# Side-chain replacements in a minibinder against a nuclear transport factor 2 family protein

The target is a bacterial protein of the nuclear transport factor 2 family.

Target sequence: MQDAIAELEERLRQAMLASDVAALDELIADDLVFTLPTGALANKQMDLDAHRSGSEKLTAVKFLERQVQIYDKVAIVTVKTELAGTYEGENLTGTYRYTRVWAQPQGRWQIVAGHVSRVL

Its binding site spans a helix and neighbouring strands and loops, mixing nonpolar surface with acidic side chains. The binder is a 94-residue minibinder.

Starting sequence: SDMEEELQKVIEEELKEFYAALIKAQKKKGKKDPEEIQKIFKKFSKKTSKKKRKVKKKFEGEEDEEELEQALLFAAMDFYAEAYQVIDKFLAEN

Co-folded model of the target and the binder:
């Protein structure tokens, strides 16, 4: 169970770095709710479009201090993440901490919720 | 902060103009064209970015560079998220 989530998290890291929209589409649930550092809410379409358009462009994604907690058919991941890149032309380079919730709404593991904060 | 307030004002003004541009394009084309919506969104994203940079210039020397960059980044995230809410509202209207 933990090994499966770790593999999916590595697939996510690679997809983010490559802006691999097809992979992100498979990993992210259709009803995703994601909270940005500002408190604004994003959905799956917004996330995929940001990668597709280059609005979010990452040149480094490094996971540190990953923890996985499994509750039956739900997994909660927390991970300190070093990012480099741009968001809408602004420098997003820095250290962040993601919380991601994995579940199986269609019988396979997908991200159903998340939150990211800046680590200062 | 005063800079964050000015950035939020820029975002609010640009979102109003963005919505008006969507309505104008719908009237001209007779439909809600996804490609045209994305083209207009990209135009306003670029316009908003330029205006945010002007605000940053007003506050250079008053705040440290890291704070200025973070404020710009967060404003960009807010604009992107709010613009998608505007698109959703526009698409839901008759």
């Amino acid at each position: 169970m933990q090994d499966a989530i770790a593999e999916l998290e590595e697939r996510l890291r690679q997809a983010m770095l490559a802006s691999d929209v097809a992979a992100l589409d498979e990993l992210i649930a259709d009803d995703l709710v994601f909270t940005l550092p500002t408190g604004a809410l994003a959905n799956k379409q917004m996330d995929l479009d940001a990668h597709r358009s280059g609005s979010e462009k990452l040149t480094a994604v490094k996971f540190l201090e990953r923890q996985v907690q499994i509750y039956d058919k739900v997994a909660i991941v927390t991970v300190k993440t070093e990012l480099a890149g741009t968001y809408e032309g602004e420098n997003l380079t820095g250290t962040y901490r993601y919380t991601r919730v994995w579940a199986q709404p269609q019988g396979r593991w997908q991200i159903v919720a998340g939150h990211v904060s800046r680590v200062l | 902060s005063d800079m964050e307030e000015e950035l939020q004002k820029v975002i609010e003004e640009e979102l109003k103009e963005f919505y008006a541009a969507l309505i104008k394009a719908q009237k001209k084309k007779g439909k809600k064209d996804p490609e045209e919506i994305q083209k207009i969104f990209k135009k306003f994203s670029k316009k908003t970015s330029k205006k945010k940079r002007k605000v940053k210039k007003k506050f250079e020397g008053e705040e440290d560079e890291e704070e200025l960059e973070q404020a710009l980044l967060f404003a960009a995230m807010d604009f992107y998220a709010e613009a998608y809410q505007v698109i959703d509202k526009f698409l839901a209207e008759n």

All structures and effects described here are model-based predictions, untested by experiment.

Initially, binder helix 2 presents Ser45, Lys52 and Arg53 to the target's acidic loop, at Glu88 and Glu90. Binder helix 3 meets the same loop and extends across target Pro37 and Thr38 to Met46, Asp49 and Ala50. Each mutant is made from, and compared with, the running best.

## Y84L

When Y84L is applied, predicted binding weakens greatly. On binder helix 3, Tyr84 rests against target Met46 and hydrogen-bonds to target Asp49. Leucine lacks both ring and hydroxyl, which may be why the mutant cannot be placed reliably on the target. The starting design is kept.

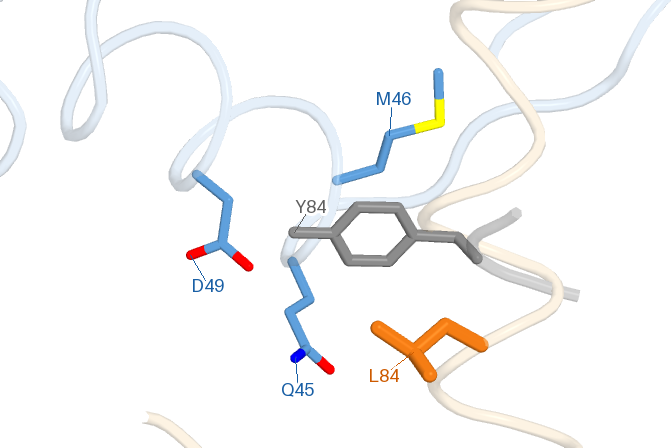
Y84L overlaid on the earlier pose, with the old side chain gray, the new one orange, and target Gln45, Met46 and Asp49 blue. Here and below, any dashes link polar atoms that lie close in one sampled model; the text counts only contacts that most of the models share.

## E69A

The E69A variant is expected to lose much of its affinity. Alanine cannot make the hydrogen bond from Glu69, on binder helix 3, to target Asn91, and no dependable binding mode emerges. A long polar side chain may be needed here, and Glu69 stays.

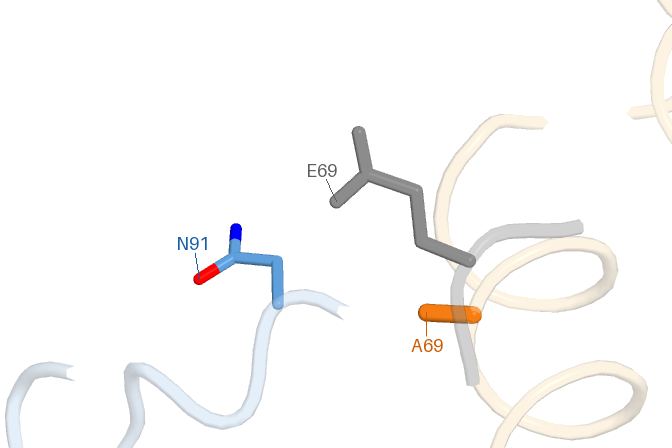
E69A overlaid on the earlier pose, beside target Asn91.

## S49R + F74D

S49R + F74D leaves the binder's modelled hold tighter. On binder helix 3, Phe74 lay against target Pro37 and Thr38; Asp74 keeps the Thr38 contact and forms a salt bridge with target Arg118. Arg49, on binder helix 2, only grazes the acidic loop, as serine did, though its charge suits the surroundings.

Binder Gln70 and Met77 gain contacts with target Arg118 and Thr38 respectively, while binder Ala81 eases away from target Met46. Neither replacement can be credited alone, and both enter the running best.

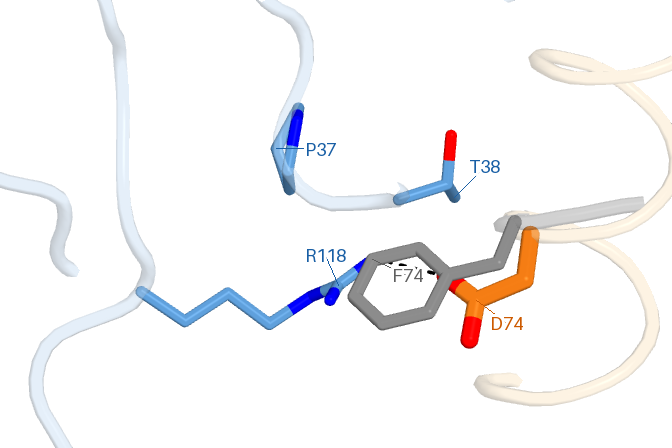
F74D with target Pro37, Thr38 and Arg118.

## L73V + Y84R

Our model estimates that L73V + Y84R sharply diminishes binding, leaving no trustworthy complex. Valine has less reach than binder Leu73, which contacts target Glu90 and Leu92. Arginine could in principle pair with target Asp49, but it removes the binder ring lying on target Met46. Either loss may be responsible, and both replacements are discarded.

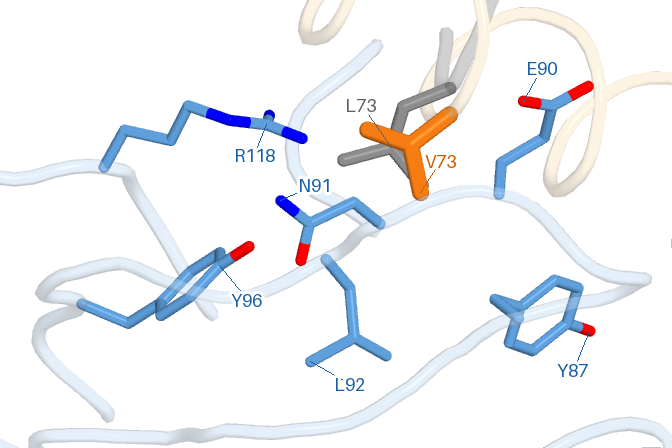
L73V among target Tyr87, Glu90, Asn91, Leu92, Tyr96 and Arg118.

## A76Y + D78N

With A76Y + D78N, binding should weaken greatly. On binder helix 3, Ala76 scarcely reaches target Tyr87, Glu88 and Glu90, whereas tyrosine presses against them. Binder Asn78 preserves aspartate's hydrogen bond to target Thr38.

Other contacts appear, including a salt bridge from binder Arg49 to target Glu88. However, binder Ser45 loses its bond to that glutamate, and binder Met77 leaves target Pro37 and Thr38. The added bulk may shift the binder out of a better fit. The pair is dropped.

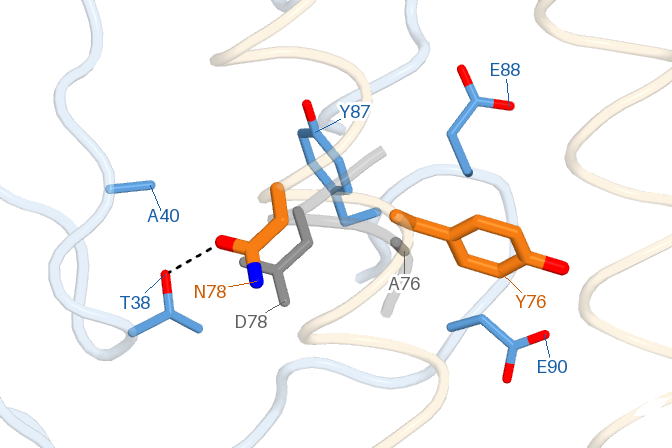
A76Y + D78N with target Thr38, Ala40, Tyr87, Glu88 and Glu90.

## A76R + D88K

The A76R + D88K variant suffers a large loss of predicted affinity and has no well-defined placement. Binder Asp88, on helix 3, only brushes target Asn43. Arginine at binder position 76 would complement the acidic loop in charge but, like tyrosine, may be too large. Neither mutant isolates that position, and this one is also set aside.

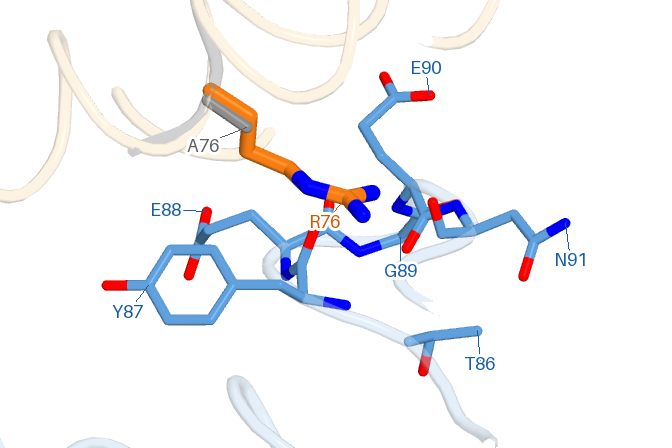
A76R overlaid on the earlier pose, with target Thr86 through Asn91.

## Q70N + D74N

Q70N + D74N leaves the computed hold about as it was. Shortening binder Gln70 removes its hydrogen bond to target Arg118. Neutral Asn74 on the binder gives up the salt bridge to that arginine but still touches target Thr38. These polar links therefore seem dispensable, perhaps because water competes for them. The running best is unchanged.

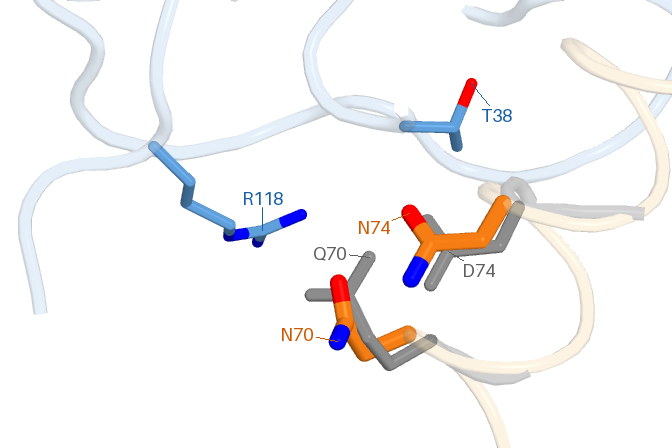
Q70N + D74N with target Thr38 and Arg118.

## S45A + Y80F

The model estimates that S45A + Y80F diminishes binding. Each replacement removes a binder hydroxyl: that of Ser45 bonds to target Glu88, and that of Tyr80 to the target backbone at Met46 and Ala50. Phenylalanine keeps the ring contacts, so the missing hydrogen bonds are a plausible cause, although binder Met77 also loses touch with target Thr38. Serine and tyrosine are retained.

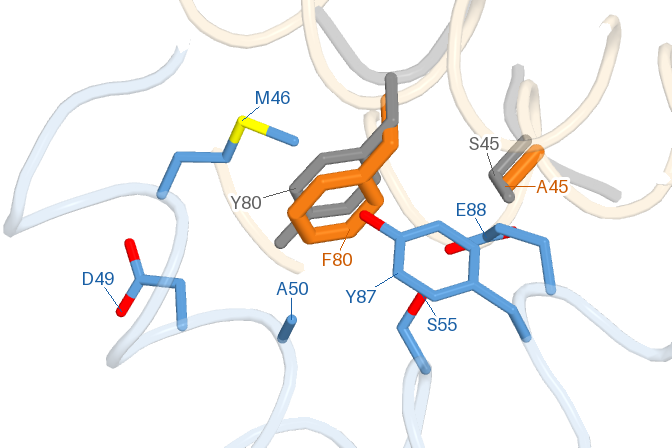
S45A + Y80F with target Met46, Asp49, Ala50, Ser55, Tyr87 and Glu88.

## A81V

When A81V is applied, contact with the target should strengthen. On binder helix 3, Ala81 hardly reaches target Ala40, Leu41 and Met46. Valine settles against Ala40, apparently filling spare nonpolar space.

Farther away, binder Arg49 gains a hydrogen bond to the backbone of target Gly89 and a salt bridge with target Glu90. Less favorably, binder Glu69 sits near the like charge of Glu90, and binder Asp78 loses its packing against target Thr38. Val81 joins the running best.

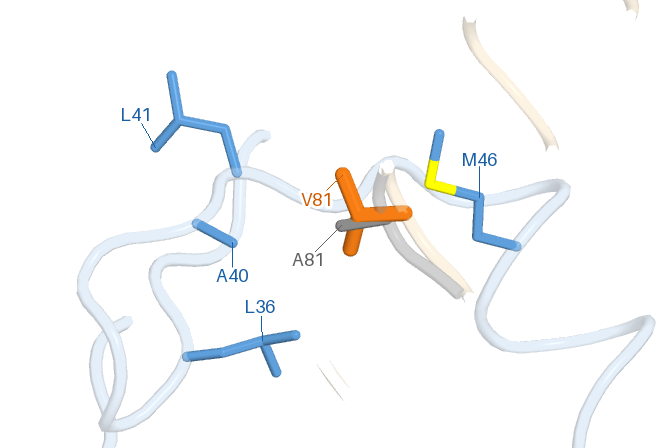
A81V with target Leu36, Ala40, Leu41 and Met46.

## R49S + L72H

The R49S + L72H variant is predicted to lose affinity heavily, with no convincing bound arrangement. Serine is too short for the links from binder Arg49 to target Gly89 and Glu90. Histidine puts a polar ring where Leu72, on binder helix 3, leans on that glutamate. The starting design accommodated Ser49, so the reversion may not explain the whole loss. Neither replacement is kept.

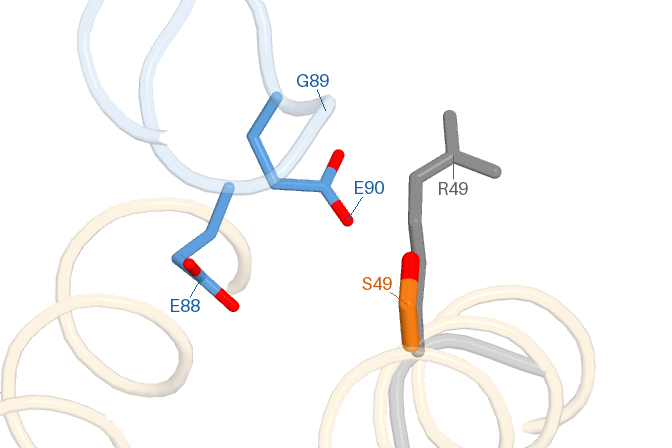
R49S overlaid on the earlier pose, with target Glu88, Gly89 and Glu90.

## R53H + E69R

R53H + E69R makes the predicted hold tighter. On binder helix 2, His53 trades arginine's salt bridge with target Glu90 for a hydrogen bond and close packing, while binder Lys52 gains a bridge to the same glutamate. Binder Arg69 removes the negative charge beside Glu90, lies along target Asn91 and bonds to its backbone. Relief of repulsion probably contributes, although the replacements are not separated. Both are carried forward.

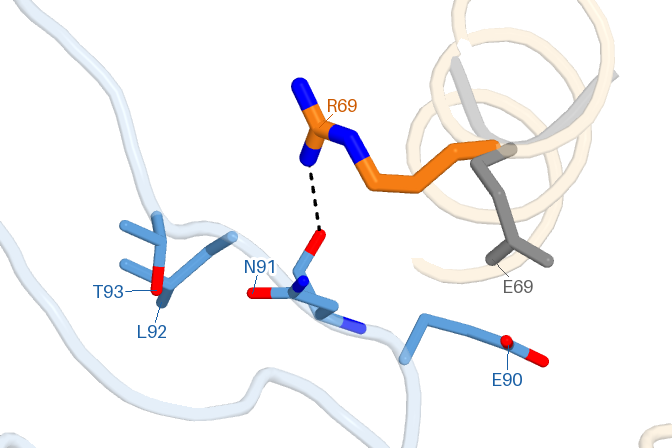
E69R with target Glu90, Asn91, Leu92 and Thr93.

## K54A + Q70L

By the model's estimate, K54A + Q70L hardly changes binding. Position 54 on binder helix 2 makes no lasting target contact as either residue. Binder Leu70 still lies against target Arg118 without glutamine's hydrogen bond, again suggesting that this bond adds little. The running best stands.

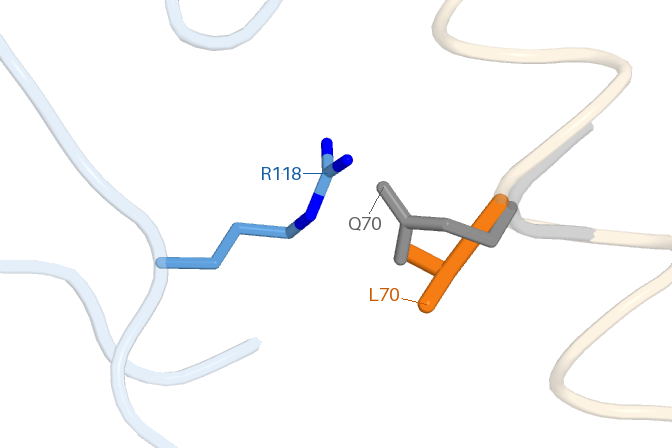
Q70L beside target Arg118.

## L72F

With L72F, binding should weaken. Phenylalanine contacts target Glu90 as leucine does, but the neighbouring binder Leu73 loses its own contact with that residue. The larger, rigid ring may disturb the fit against the loop. Binder Leu72 stays.

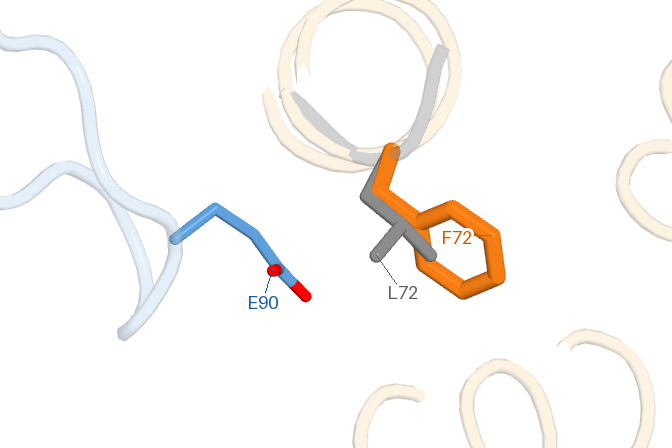
L72F beside target Glu90.

## L73E

The L73E variant shows a steep fall in computed affinity, and its position on the target is uncertain. Binder Leu73 offers a nonpolar surface to target Glu90 and Leu92. A carboxylate there would probably face both repulsion and the cost of shedding water. Leucine is retained.

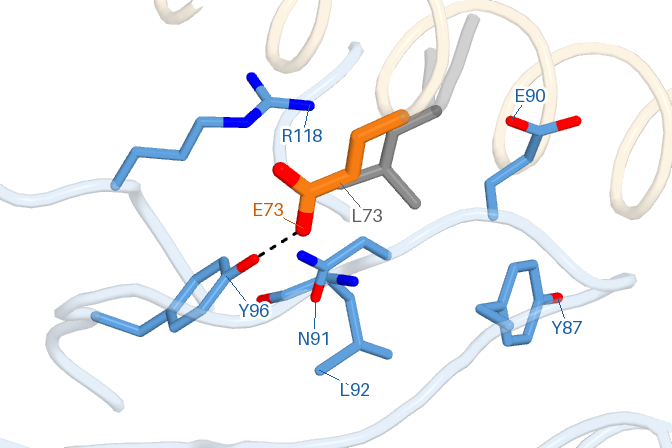
L73E among target Tyr87, Glu90, Asn91, Leu92, Tyr96 and Arg118.

## R49K + L72Y

R49K + L72Y leaves the modelled hold far looser. Binder Lys49 keeps the positive charge but rests on target Glu88, abandoning arginine's links to target Gly89 and Glu90. Binder Tyr72 still touches Glu90 and adds a hydrogen bond to Glu88.

Binder Lys52 also switches its salt bridge from target Glu90 to Glu88, while binder Ser45 and His53 lose their hydrogen bonds to the loop. The rearranged network appears a poor substitute, and the mutant is discarded.

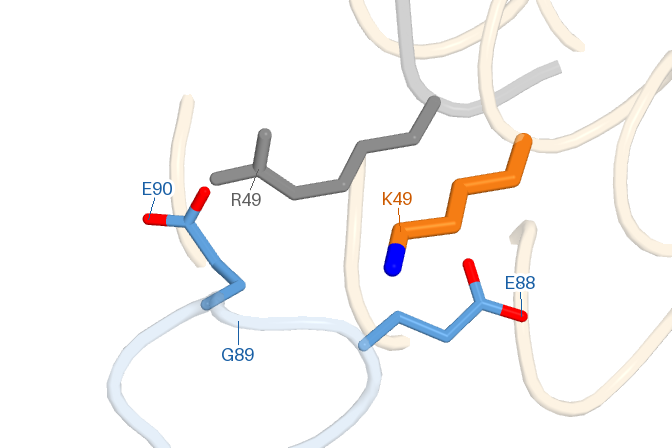
R49K with target Glu88, Gly89 and Glu90.

## A71M

Our model estimates that A71M leaves binding essentially unchanged. Although position 71 lies on binder helix 3, neither alanine nor methionine engages the target steadily. The replacement is not adopted.

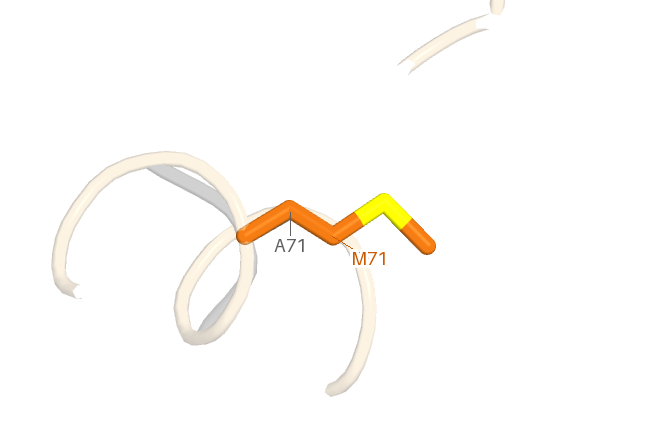
A71M, with no target residue near enough to be drawn.

## The final design and what the target favors

The overall best is S49R + R53H + E69R + F74D + A81V. It has a confidently modelled interface and is predicted to bind far better than the starting design.

Final sequence: SDMEEELQKVIEEELKEFYAALIKAQKKKGKKDPEEIQKIFKKFSKKTRKKKHKVKKKFEGEEDEEELRQALLDAAMDFYVEAYQVIDKFLAEN

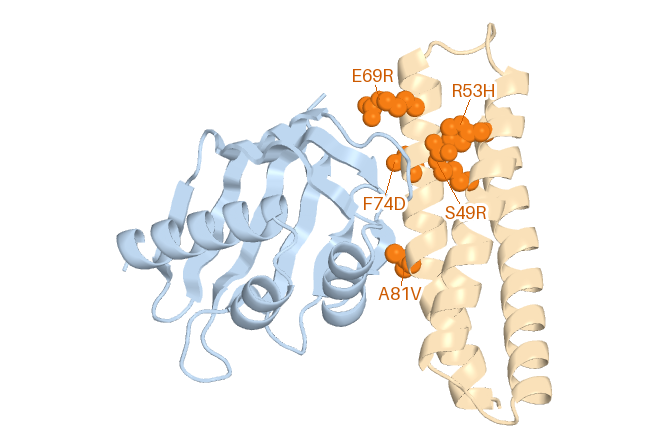
The final complex, with the target pale blue, the binder pale orange and side chains that differ from the start as orange spheres.

The predictions favor positive charges and hydrogen-bond donors around the target's Glu88 to Asn91 loop, supplied by binder Ser45, Arg49, Lys52, His53 and Arg69. Beside these, they favor leucines at binder positions 72 and 73, and probably a small residue at 76.

Farther along helix 3, binder Met77 and Val81 provide nonpolar contact with the target's Leu36 to Ala40 segment, where binder Asp78 bonds to Thr38. Tyrosines at binder positions 80 and 84 suit the target helix by combining ring contact with hydrogen bonds. Binder positions 54, 70, 71 and 74 appear more tolerant.

The predictions argue against an acid at binder position 73, a ring at 72, alanine at 69 and leucine at 84. Less certainly, because the evidence comes from paired replacements, they also disfavor enlarging Ala76, giving up Arg49 or removing the hydroxyls of Ser45 and Tyr80.